A glutamate on an exposed strand of the target, an anti-sigma factor antagonist, lay within reach of two kinds of contact: its side chain offered a negative charge, while the backbone on either side offered hydrogen bonds. The binder was a nanobody, numbered here sequentially along its chain. All structures and binding effects described below were computed, and none was measured.

Target sequence: MTIPAAAPQLTLEIEHQGTTTIVKCHGKLVSGVTDVLYLGVKEHIAGSKRIILDLTDLAYMDSMGLGTLMRLYVSCRASGCTLELIHIGKRIRELLELTNIWSVFATVGEHGIKF

Starting nanobody: QVQLQESGGGLVQAGGSLRLSCAASGSISSISAAGWYRQAPGKEREFVAGISRRGYTYYADSVKGRFTISRDNAKNTVYLQMNSLKPEDTAVYYCAVRASKTIVVGAYPERLFNYWGQGTQVTVSS

Computed backbone of the complex, before any changes:
């Protein structure tokens, strides 16, 4: 397995603070690495009342990444867990605004969303 | 502050083996991820191997099957067992760690690591 190559790369750093799980996302959320995010976060849903995706270091996201966020939203809601996005960069915010996905997250994650 | 000290480098003939050690000292509560990188003269530093807190291991294609990374959490020490060494493995080998209580999932870019060792020379002669 080649980690540092030219292929799309995503790294998650996951930290628990009580029943809140903070997930710092680094790199790009694109086709080829969406399972890193989905499976990496899904594991922590049952133990959390609140999951915060910190997008400070997320440089880019495509439509497959958006779909993955929706999968996580649905999974979190089914478990009584809130999903919040924080530190959304301008490019990613614009992508979210082009779809109904923006309105979903703005409603659910009103705390911690900064524009 | 955390300090990393590599040891175990040296001169070895092709086909031989070396075991590198990386001991972490200072104010370190845990290592969430560790890795080994190497840099040959005139080349960019490249990833060699990584190990997560849970013990999942990752290898560059060029060393897969020959190198084994491991860790001893009680000693805060990371190891790299290098077998079937080739002249192209000649480089300065650097240990790197992410000192945190986080769980790391996915890729191991250099910027993930907040502490780096000074490096140990490995020279493989033909």
């Amino acid at each position: 397995m080649t980690i540092p190559a030219a292929a799309p790369q995503l790294t998650l750093e996951i930290e628990h603070q009580g029943t809140t799980t903070i997930v710092k996302c680094h790199g790009k959320l694109v086709s080829g690495v969406t399972d890193v995010l989905y499976l990496g976060v899904k594991e922590h849903i049952a133990g959390s009342k609140r999951i915060i995706l910190d997008l400070t270091d997320l440089a880019y996201m495509d439509s497959m990444g958006l779909g993955t966020l929706m999968r996580l939203y649905v999974s979190c809601r089914a478990s009584g867990c809130t999903l919040e996005l924080i530190h959304i960069g301008k490019r990613i915010r614009e992508l979210l605004e082009l779809t109904n996905i923006w309105s979903v997250f703005a409603t659910v994650g009103e705390h911690g969303i900064k524009f | 502050q955390v300090q990393l000290q590599e040891s175990g480098g040296g001169l070895v003939q092709a086909g031989g083996s070396l075991r590198l050690s990386c001991a972490a000292s200072g104010s370190i509560s845990s290592i969430s991820a560790a890795g080994w990188y190497r840099q040959a003269p005139g080349k960019e530093r490249e990833f060699v191997a990584g190990i997560s807190r849970r013990g999942y291991t990752y290898y560059a294609d060029s060393v897969k099957g020959r190198f084994t990374i491991s860790r001893d959490n009680a000693k805060n020490t990371v190891y790299l067992q290098m077998n079937s060494l080739k002249p192209e493995d000649t480089a300065v080998y650097y240990c790197a760690v992410r000192a945190s209580k986080t769980i790391v999932v996915g890729a191991y870019p250099e910027r993930l690591f907040n502490y780096w060792g000074q490096g140990t020379q490995v020279t493989v002669s033909s």

In the starting model, the nanobody's CDR3 ran along this strand, with I103, V105 and A107 pairing backbone to backbone with the target's I14, L12 and L10. Its R98 formed a salt bridge with that glutamate, E13. Farther out, R111 paired with the target's D57, in a loop, and R54 of CDR2 with the target's E43, in a helix. Each step applied several swaps to the running best.

Judged against the starting design, Y58I/V105M/A107H/L112R conferred greatly diminished predicted binding. No reliable pose emerged. Y58 of CDR2 had made no steady contact, but V105 had packed on the target's L12, A107 on Q9 and L112 on E13. Longer or more polar side chains may have disturbed this fit, and the starting design was kept.

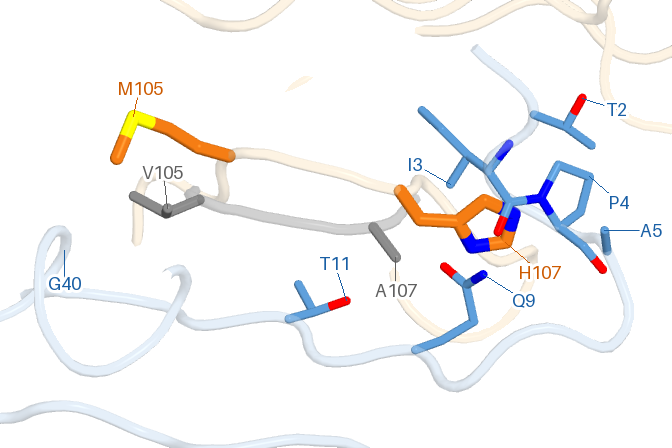
V105M/A107H laid onto the earlier pose, with old side chains in gray, new ones in orange and target residues, including Q9, T11 and G40, in blue. Throughout, dashed lines are the polar contacts of just the one model drawn; the discussion ignores those that don't recur across predictions.

With V104A/V105T applied, binding was presumably much reduced, and the complex could not be modelled with confidence. V104 had only grazed the target's strand, whereas V105 had rested on L12. Threonine resembles valine in shape but would put a hydroxyl against that hydrophobic partner, a possible cost. The pair was discarded.

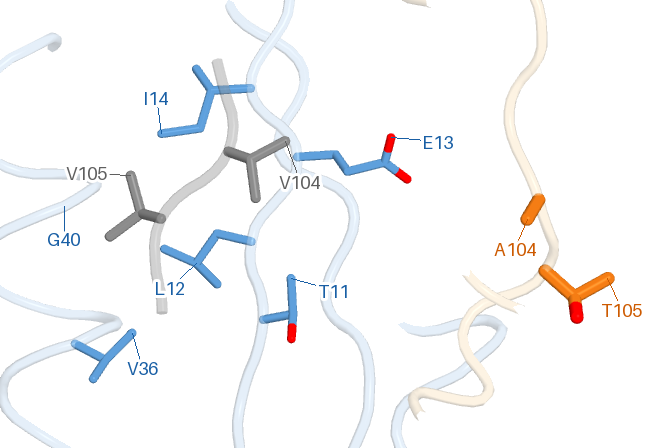
V104A/V105T laid onto the earlier pose, with target residues T11 to I14, V36 and G40.

The predicted effect of T102W/Y108N was strongly detrimental. T102 had packed on the target's E13, and Y108 had brushed T11. Tryptophan might have crowded the strand, but without a dependable pose neither swap could be singled out. Both were dropped.

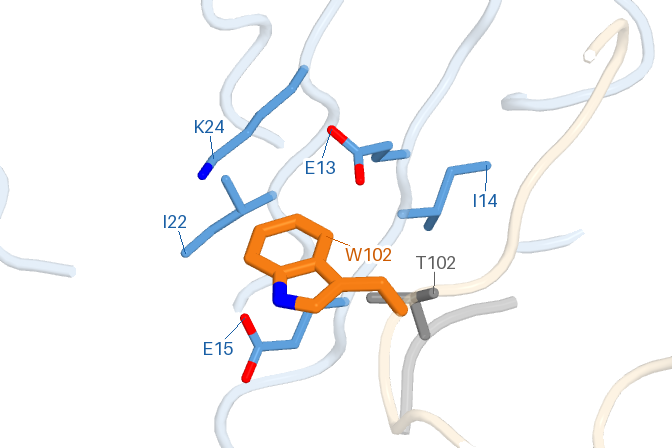
T102W near the target's E13, I14 and E15.

Against the running best, R98K/T102S conferred improved predicted binding. Lysine preserved the positive charge and the salt bridge to the target's E13. Serine, lacking threonine's methyl group, gave up packing on E13 and touched it and I14 only lightly. These contacts did not explain the gain, but both swaps were carried forward.

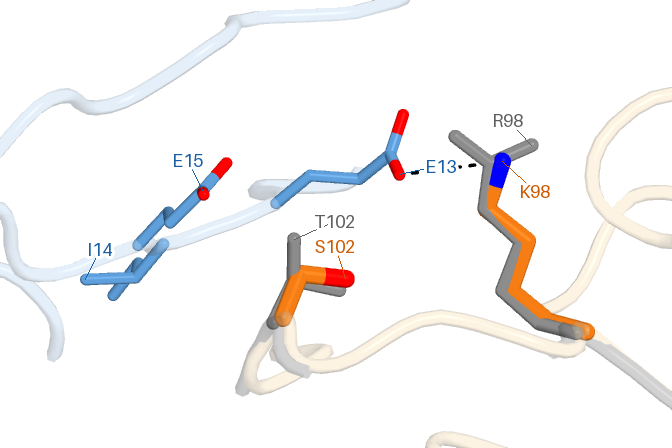
R98K/T102S with the target's E13, I14 and E15.

With A107L/P109L applied, binding was presumably enhanced, and this became the running best. P109 had scarcely reached the target's T11; L109 packed on Q9 and H26 and made a backbone hydrogen bond to T11. L107 kept its own bond to T11, lost the pairing with L10 and packed on I3 instead of P8. The nanobody's Y58 and Y59 also engaged the target's N-terminus, while K98 lost its salt bridge. Added hydrophobic surface and a backbone freed from proline may have outweighed the losses.

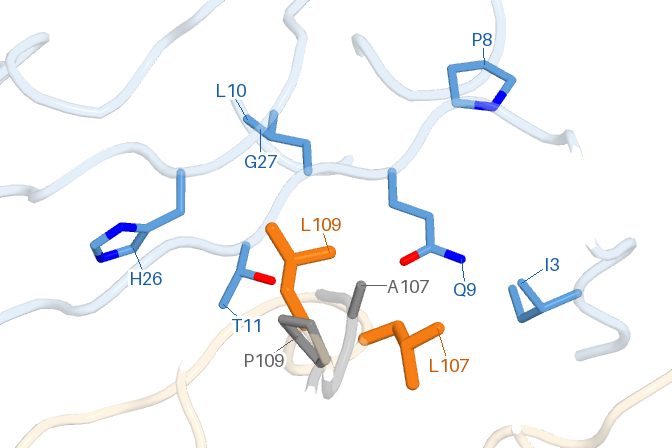
A107L/P109L with the target's I3, Q9, T11 and H26.

The modelled effect of Y58S/L107E/L112V was severely detrimental, leaving no trustworthy pose. Y58 had packed on the target's M1 and I3, L107 on I3, and L112 on T11 and H26. Each swap shrank a packing side chain or gave it a charge, which plausibly weakened these contacts. None was retained.

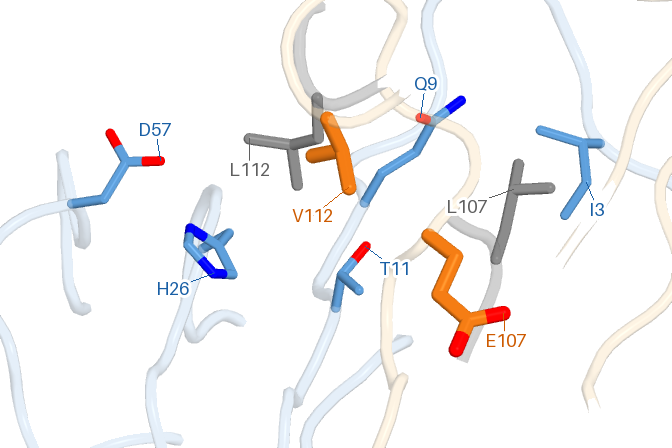
L107E/L112V laid onto the earlier pose, with the target's I3, T11 and H26.

Compared with the running best, S52V/G55D/Y108P conferred improved predicted binding and was adopted. Positions 52 and 55 in CDR2 made no steady contact before or after. Y108 had packed on the target's T11 and E13 and hydrogen-bonded to E13, whereas proline barely met T11. The N-terminal contacts of Y58 and Y59 disappeared, but K98 regained its salt bridge to E13 and the nanobody's R53 formed one with E43. Removing the tyrosine may have opened E13 to the lysine, though no swap was tested alone.

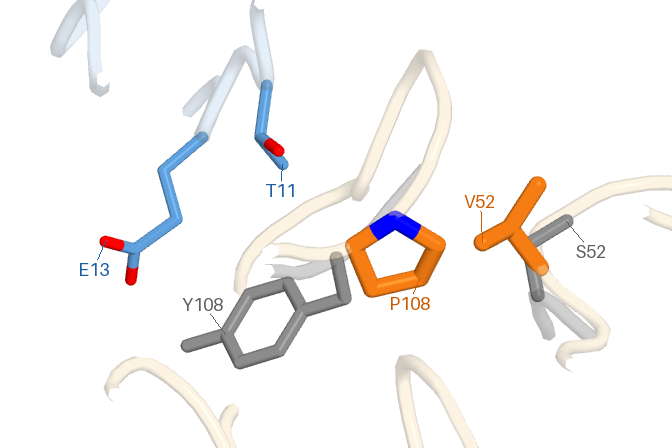
S52V/Y108P with the target's T11 and E13.

With S102K/V104T/V105R/L107H applied, binding was presumably far weaker, and the model gave no reliable placement. S102 had hydrogen-bonded to the target's E13 and packed on E15, V104 had skimmed the strand, and V105 and L107 had packed on L12 and Q9. A long, charged arginine against L12 was one plausible problem among several. The running best stood.

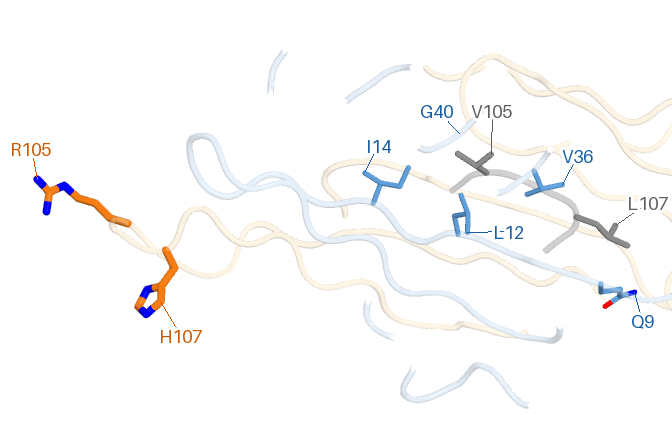
V105R/L107H laid onto the earlier pose, with the target's Q9, L12, I14, V36 and G40.

The computed effect of R53L/L109Y/R111F was strongly detrimental. Removing the arginines abolished salt bridges to the target's E43 and D57. L53 found no steady partner, F111 packed on H26, and Y109 packed on Q9, T11 and H26 while hydrogen-bonding to the Q9 backbone. The pose shifted, and S102 lost its contacts with E13 and E15. Aromatic packing apparently could not replace the charge pairs, and the variant was set aside.

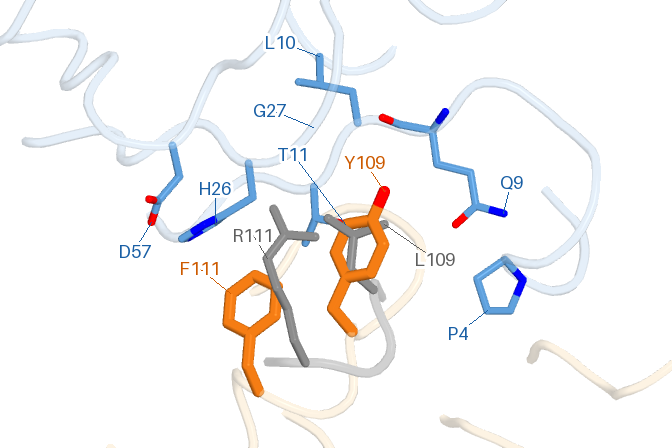
L109Y/R111F with the target's Q9, T11, H26 and D57.

Judged against the running best, R53W/G106E conferred greatly diminished predicted binding, with no credible pose. Tryptophan could not reproduce the salt bridge from R53 to the target's E43. G106 had lain close to the target's L10, T11 and V36, where a glutamate might have lacked room or a suitable partner. Neither swap was kept.

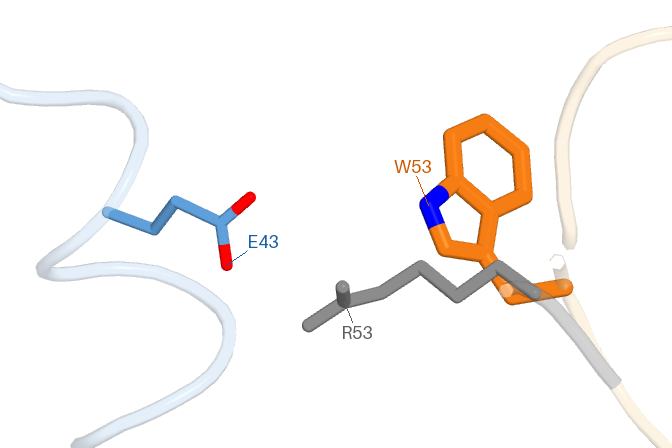
R53W laid onto the earlier pose, with the target's E43.

With V105I/L107P/P108L applied, binding was presumably much reduced. I105 kept the backbone pairing with the target's L12 but no longer packed on it. P107 preserved contacts with Q9 and T11, while L108 lost even the light touch on T11. Elsewhere, R53 parted from E43 and L109 from Q9. Moving the proline may have altered the loop's shape, and the set was rejected.

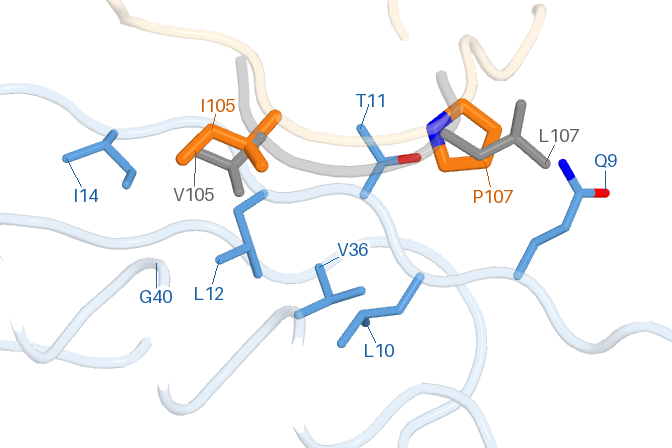
V105I/L107P with target residues Q9 to L12, I14, V36 and G40.

The predicted effect of V105I/L109G was strongly detrimental. This time I105 kept the pairing and packed on the target's L12, I14 and G40. Glycine, however, surrendered L109's packing on Q9 and H26 and its backbone bond to T11, and the nanobody's L112 also stopped packing on T11. Loss of the leucine seemed the likelier cause, though it was not isolated. The running best was unchanged.

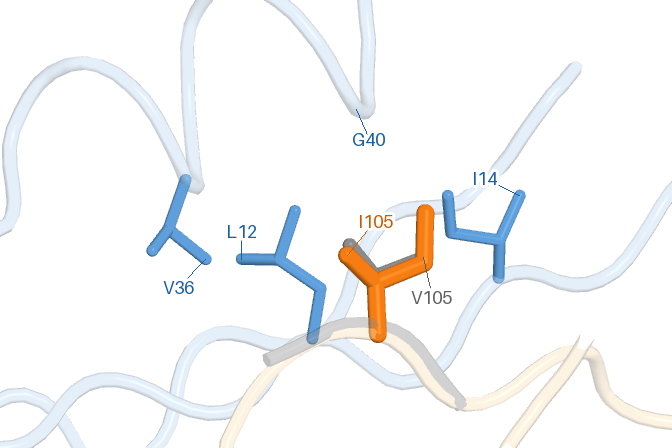
V105I with the target's L12, I14, V36 and G40.

Relative to the running best, I103R/V104Y conferred sharply diminished predicted binding and was discarded. I103 had paired with the backbone of the target's I14, and V104 had lightly touched T11 and L12. Larger side chains might have strained this segment, but the pose was too uncertain to show how.

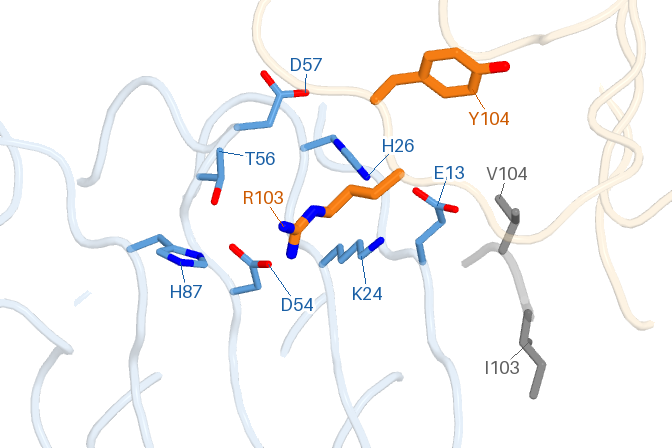
I103R/V104Y laid onto the earlier pose, with the target's E13, K24, H26 and D57.

With S100Y/I103M applied, binding was presumably far weaker, again without a dependable pose. S100 had just grazed the target's E13, so a tyrosine might have crowded it. Methionine could in principle have kept I103's backbone pairing with I14, and the old contacts left the cause unresolved. Both swaps were abandoned.

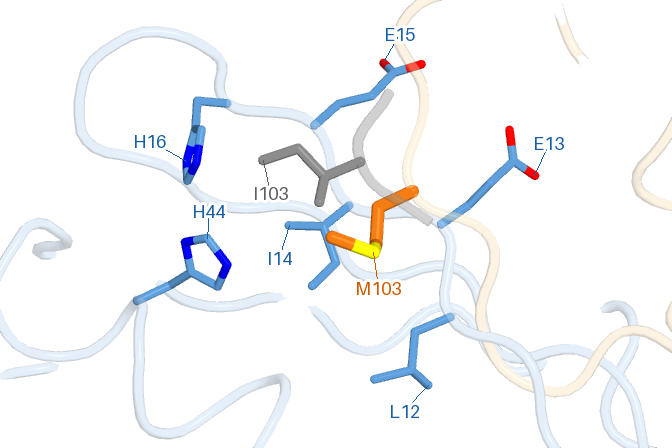
I103M laid onto the earlier pose, with target residues L12 to H16 and H44.

The predicted effect of R53Y/I103K/L107W/L112I was favorable, giving a new running best. Y53 replaced the salt bridge to the target's E43 with a hydrogen bond. K103 kept the pairing with I14 and added a hydrogen bond to H16. W107 held Q9 and T11 and restored backbone pairing with L10, while I112 packed on T11 and H26 as leucine had. S102 lost its hydrogen bond to E13 and its packing on E15, and K98 its packing on E13. The new bonds at either end of the paired segment may together have secured it.

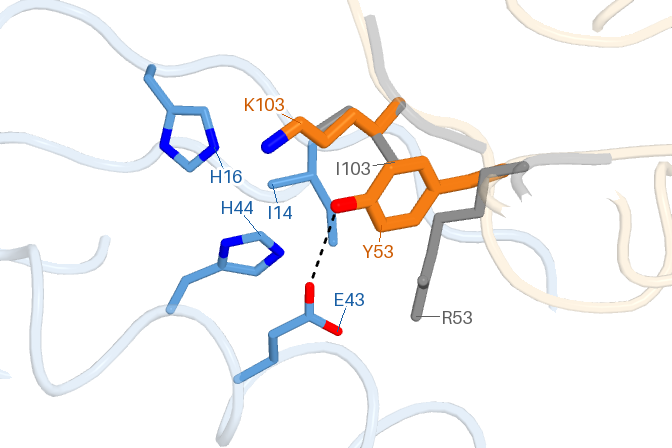
R53Y/I103K with the target's I14, H16, E43 and H44.

Judged against this design, Y53F/S102R/V105T/W107K conferred greatly diminished predicted binding, and no convincing pose was found. Phenylalanine lacked the hydroxyl for bonding to the target's E43. Threonine and lysine put polar groups where V105 and W107 had packed on L12 and Q9, and arginine added bulk where S102 had barely touched the strand. Any of these could have contributed, and all were dropped.

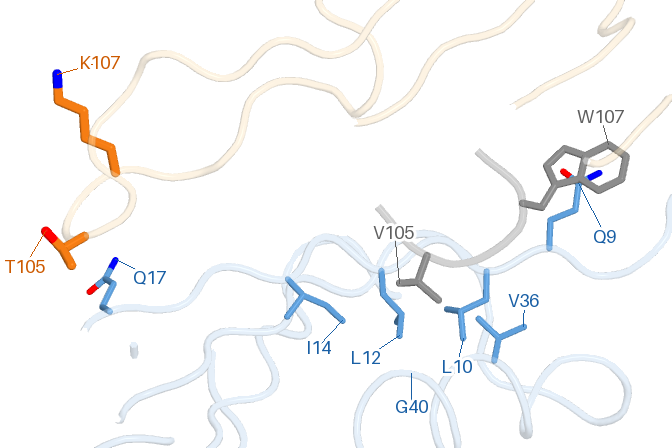
V105T/W107K laid onto the earlier pose, with the target's Q9, L10, L12 and I14.

With V105I/R111S applied, binding was presumably reduced. I105 kept the pairing with the target's L12 but packed on I14 instead. S111 lost arginine's packing and salt bridge with D57 and only brushed H26. The hydrogen bonds from Y53 to E43 and K103 to H16 also vanished. The missing charge pair was a likely contributor, and the running best remained.

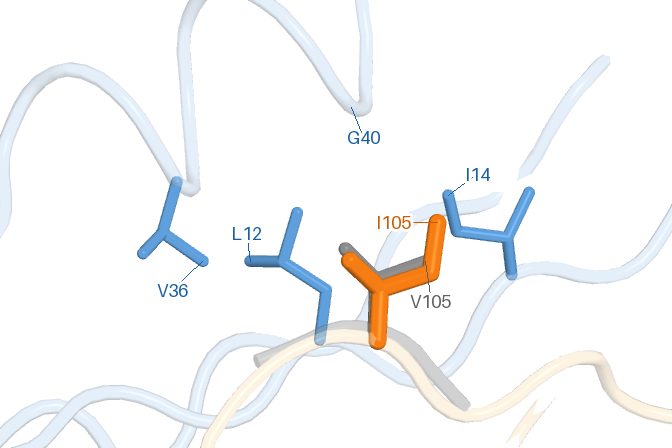
V105I with the target's L12, I14, V36 and G40.

The modelled effect of K103I/R111F was detrimental. Isoleucine kept the pairing with the target's I14 but could not hydrogen-bond to H16, and F111 exchanged the D57 salt bridge for packing on T11 and H26. The pose shifted: Y53 and P108 gained contacts, but V105 stopped packing on L12 and L109 lost its grip on Q9 and its bond to T11. This suggested that the polar contacts had helped position the loop. The pair was not kept.

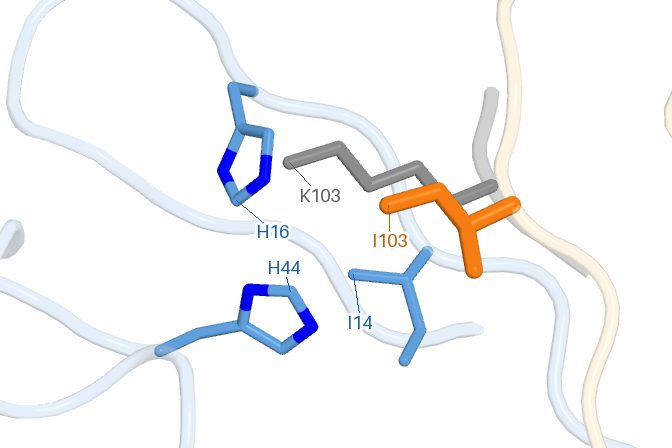
K103I with the target's I14, H16 and H44.

The overall best design carried S52V/R53Y/G55D/R98K/T102S/I103K/A107W/Y108P/P109L/L112I. It had a confidently modelled interface and was predicted to bind far better than the start.

Final nanobody: QVQLQESGGGLVQAGGSLRLSCAASGSISSISAAGWYRQAPGKEREFVAGIVYRDYTYYADSVKGRFTISRDNAKNTVYLQMNSLKPEDTAVYYCAVKASKSKVVGWPLERIFNYWGQGTQVTVSS

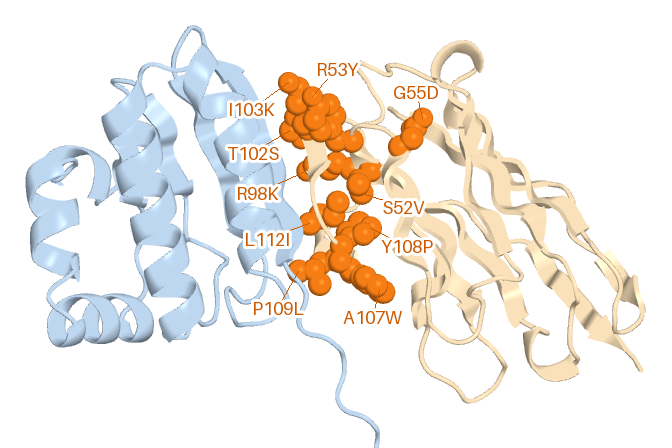
The whole final complex, with the target in pale blue, the nanobody in pale orange and side chains that differ from the start as orange spheres.

The predictions favored a CDR3 paired with the target's L10, L12 and I14 through nanobody positions 107, 105 and 103. Along this strand they favored valine at 105 against L12, a large hydrophobic residue at 107 against Q9, leucine at 109 and leucine or isoleucine at 112 over T11 and H26, and lysine at 103 reaching H16. The target's acidic residues were best met by K98 at E13, R111 at D57, and R54 with a hydrogen-bond donor such as Y53 at E43.

The predictions argued against removing R111 or replacing V105, since every variant that did either fared worse. They also disfavored glycine at 109, charged residues at 106 or 107, and bulky ones at 100, 102 or 104. Because swaps always came in groups, these preferences remained inferences about the individual positions.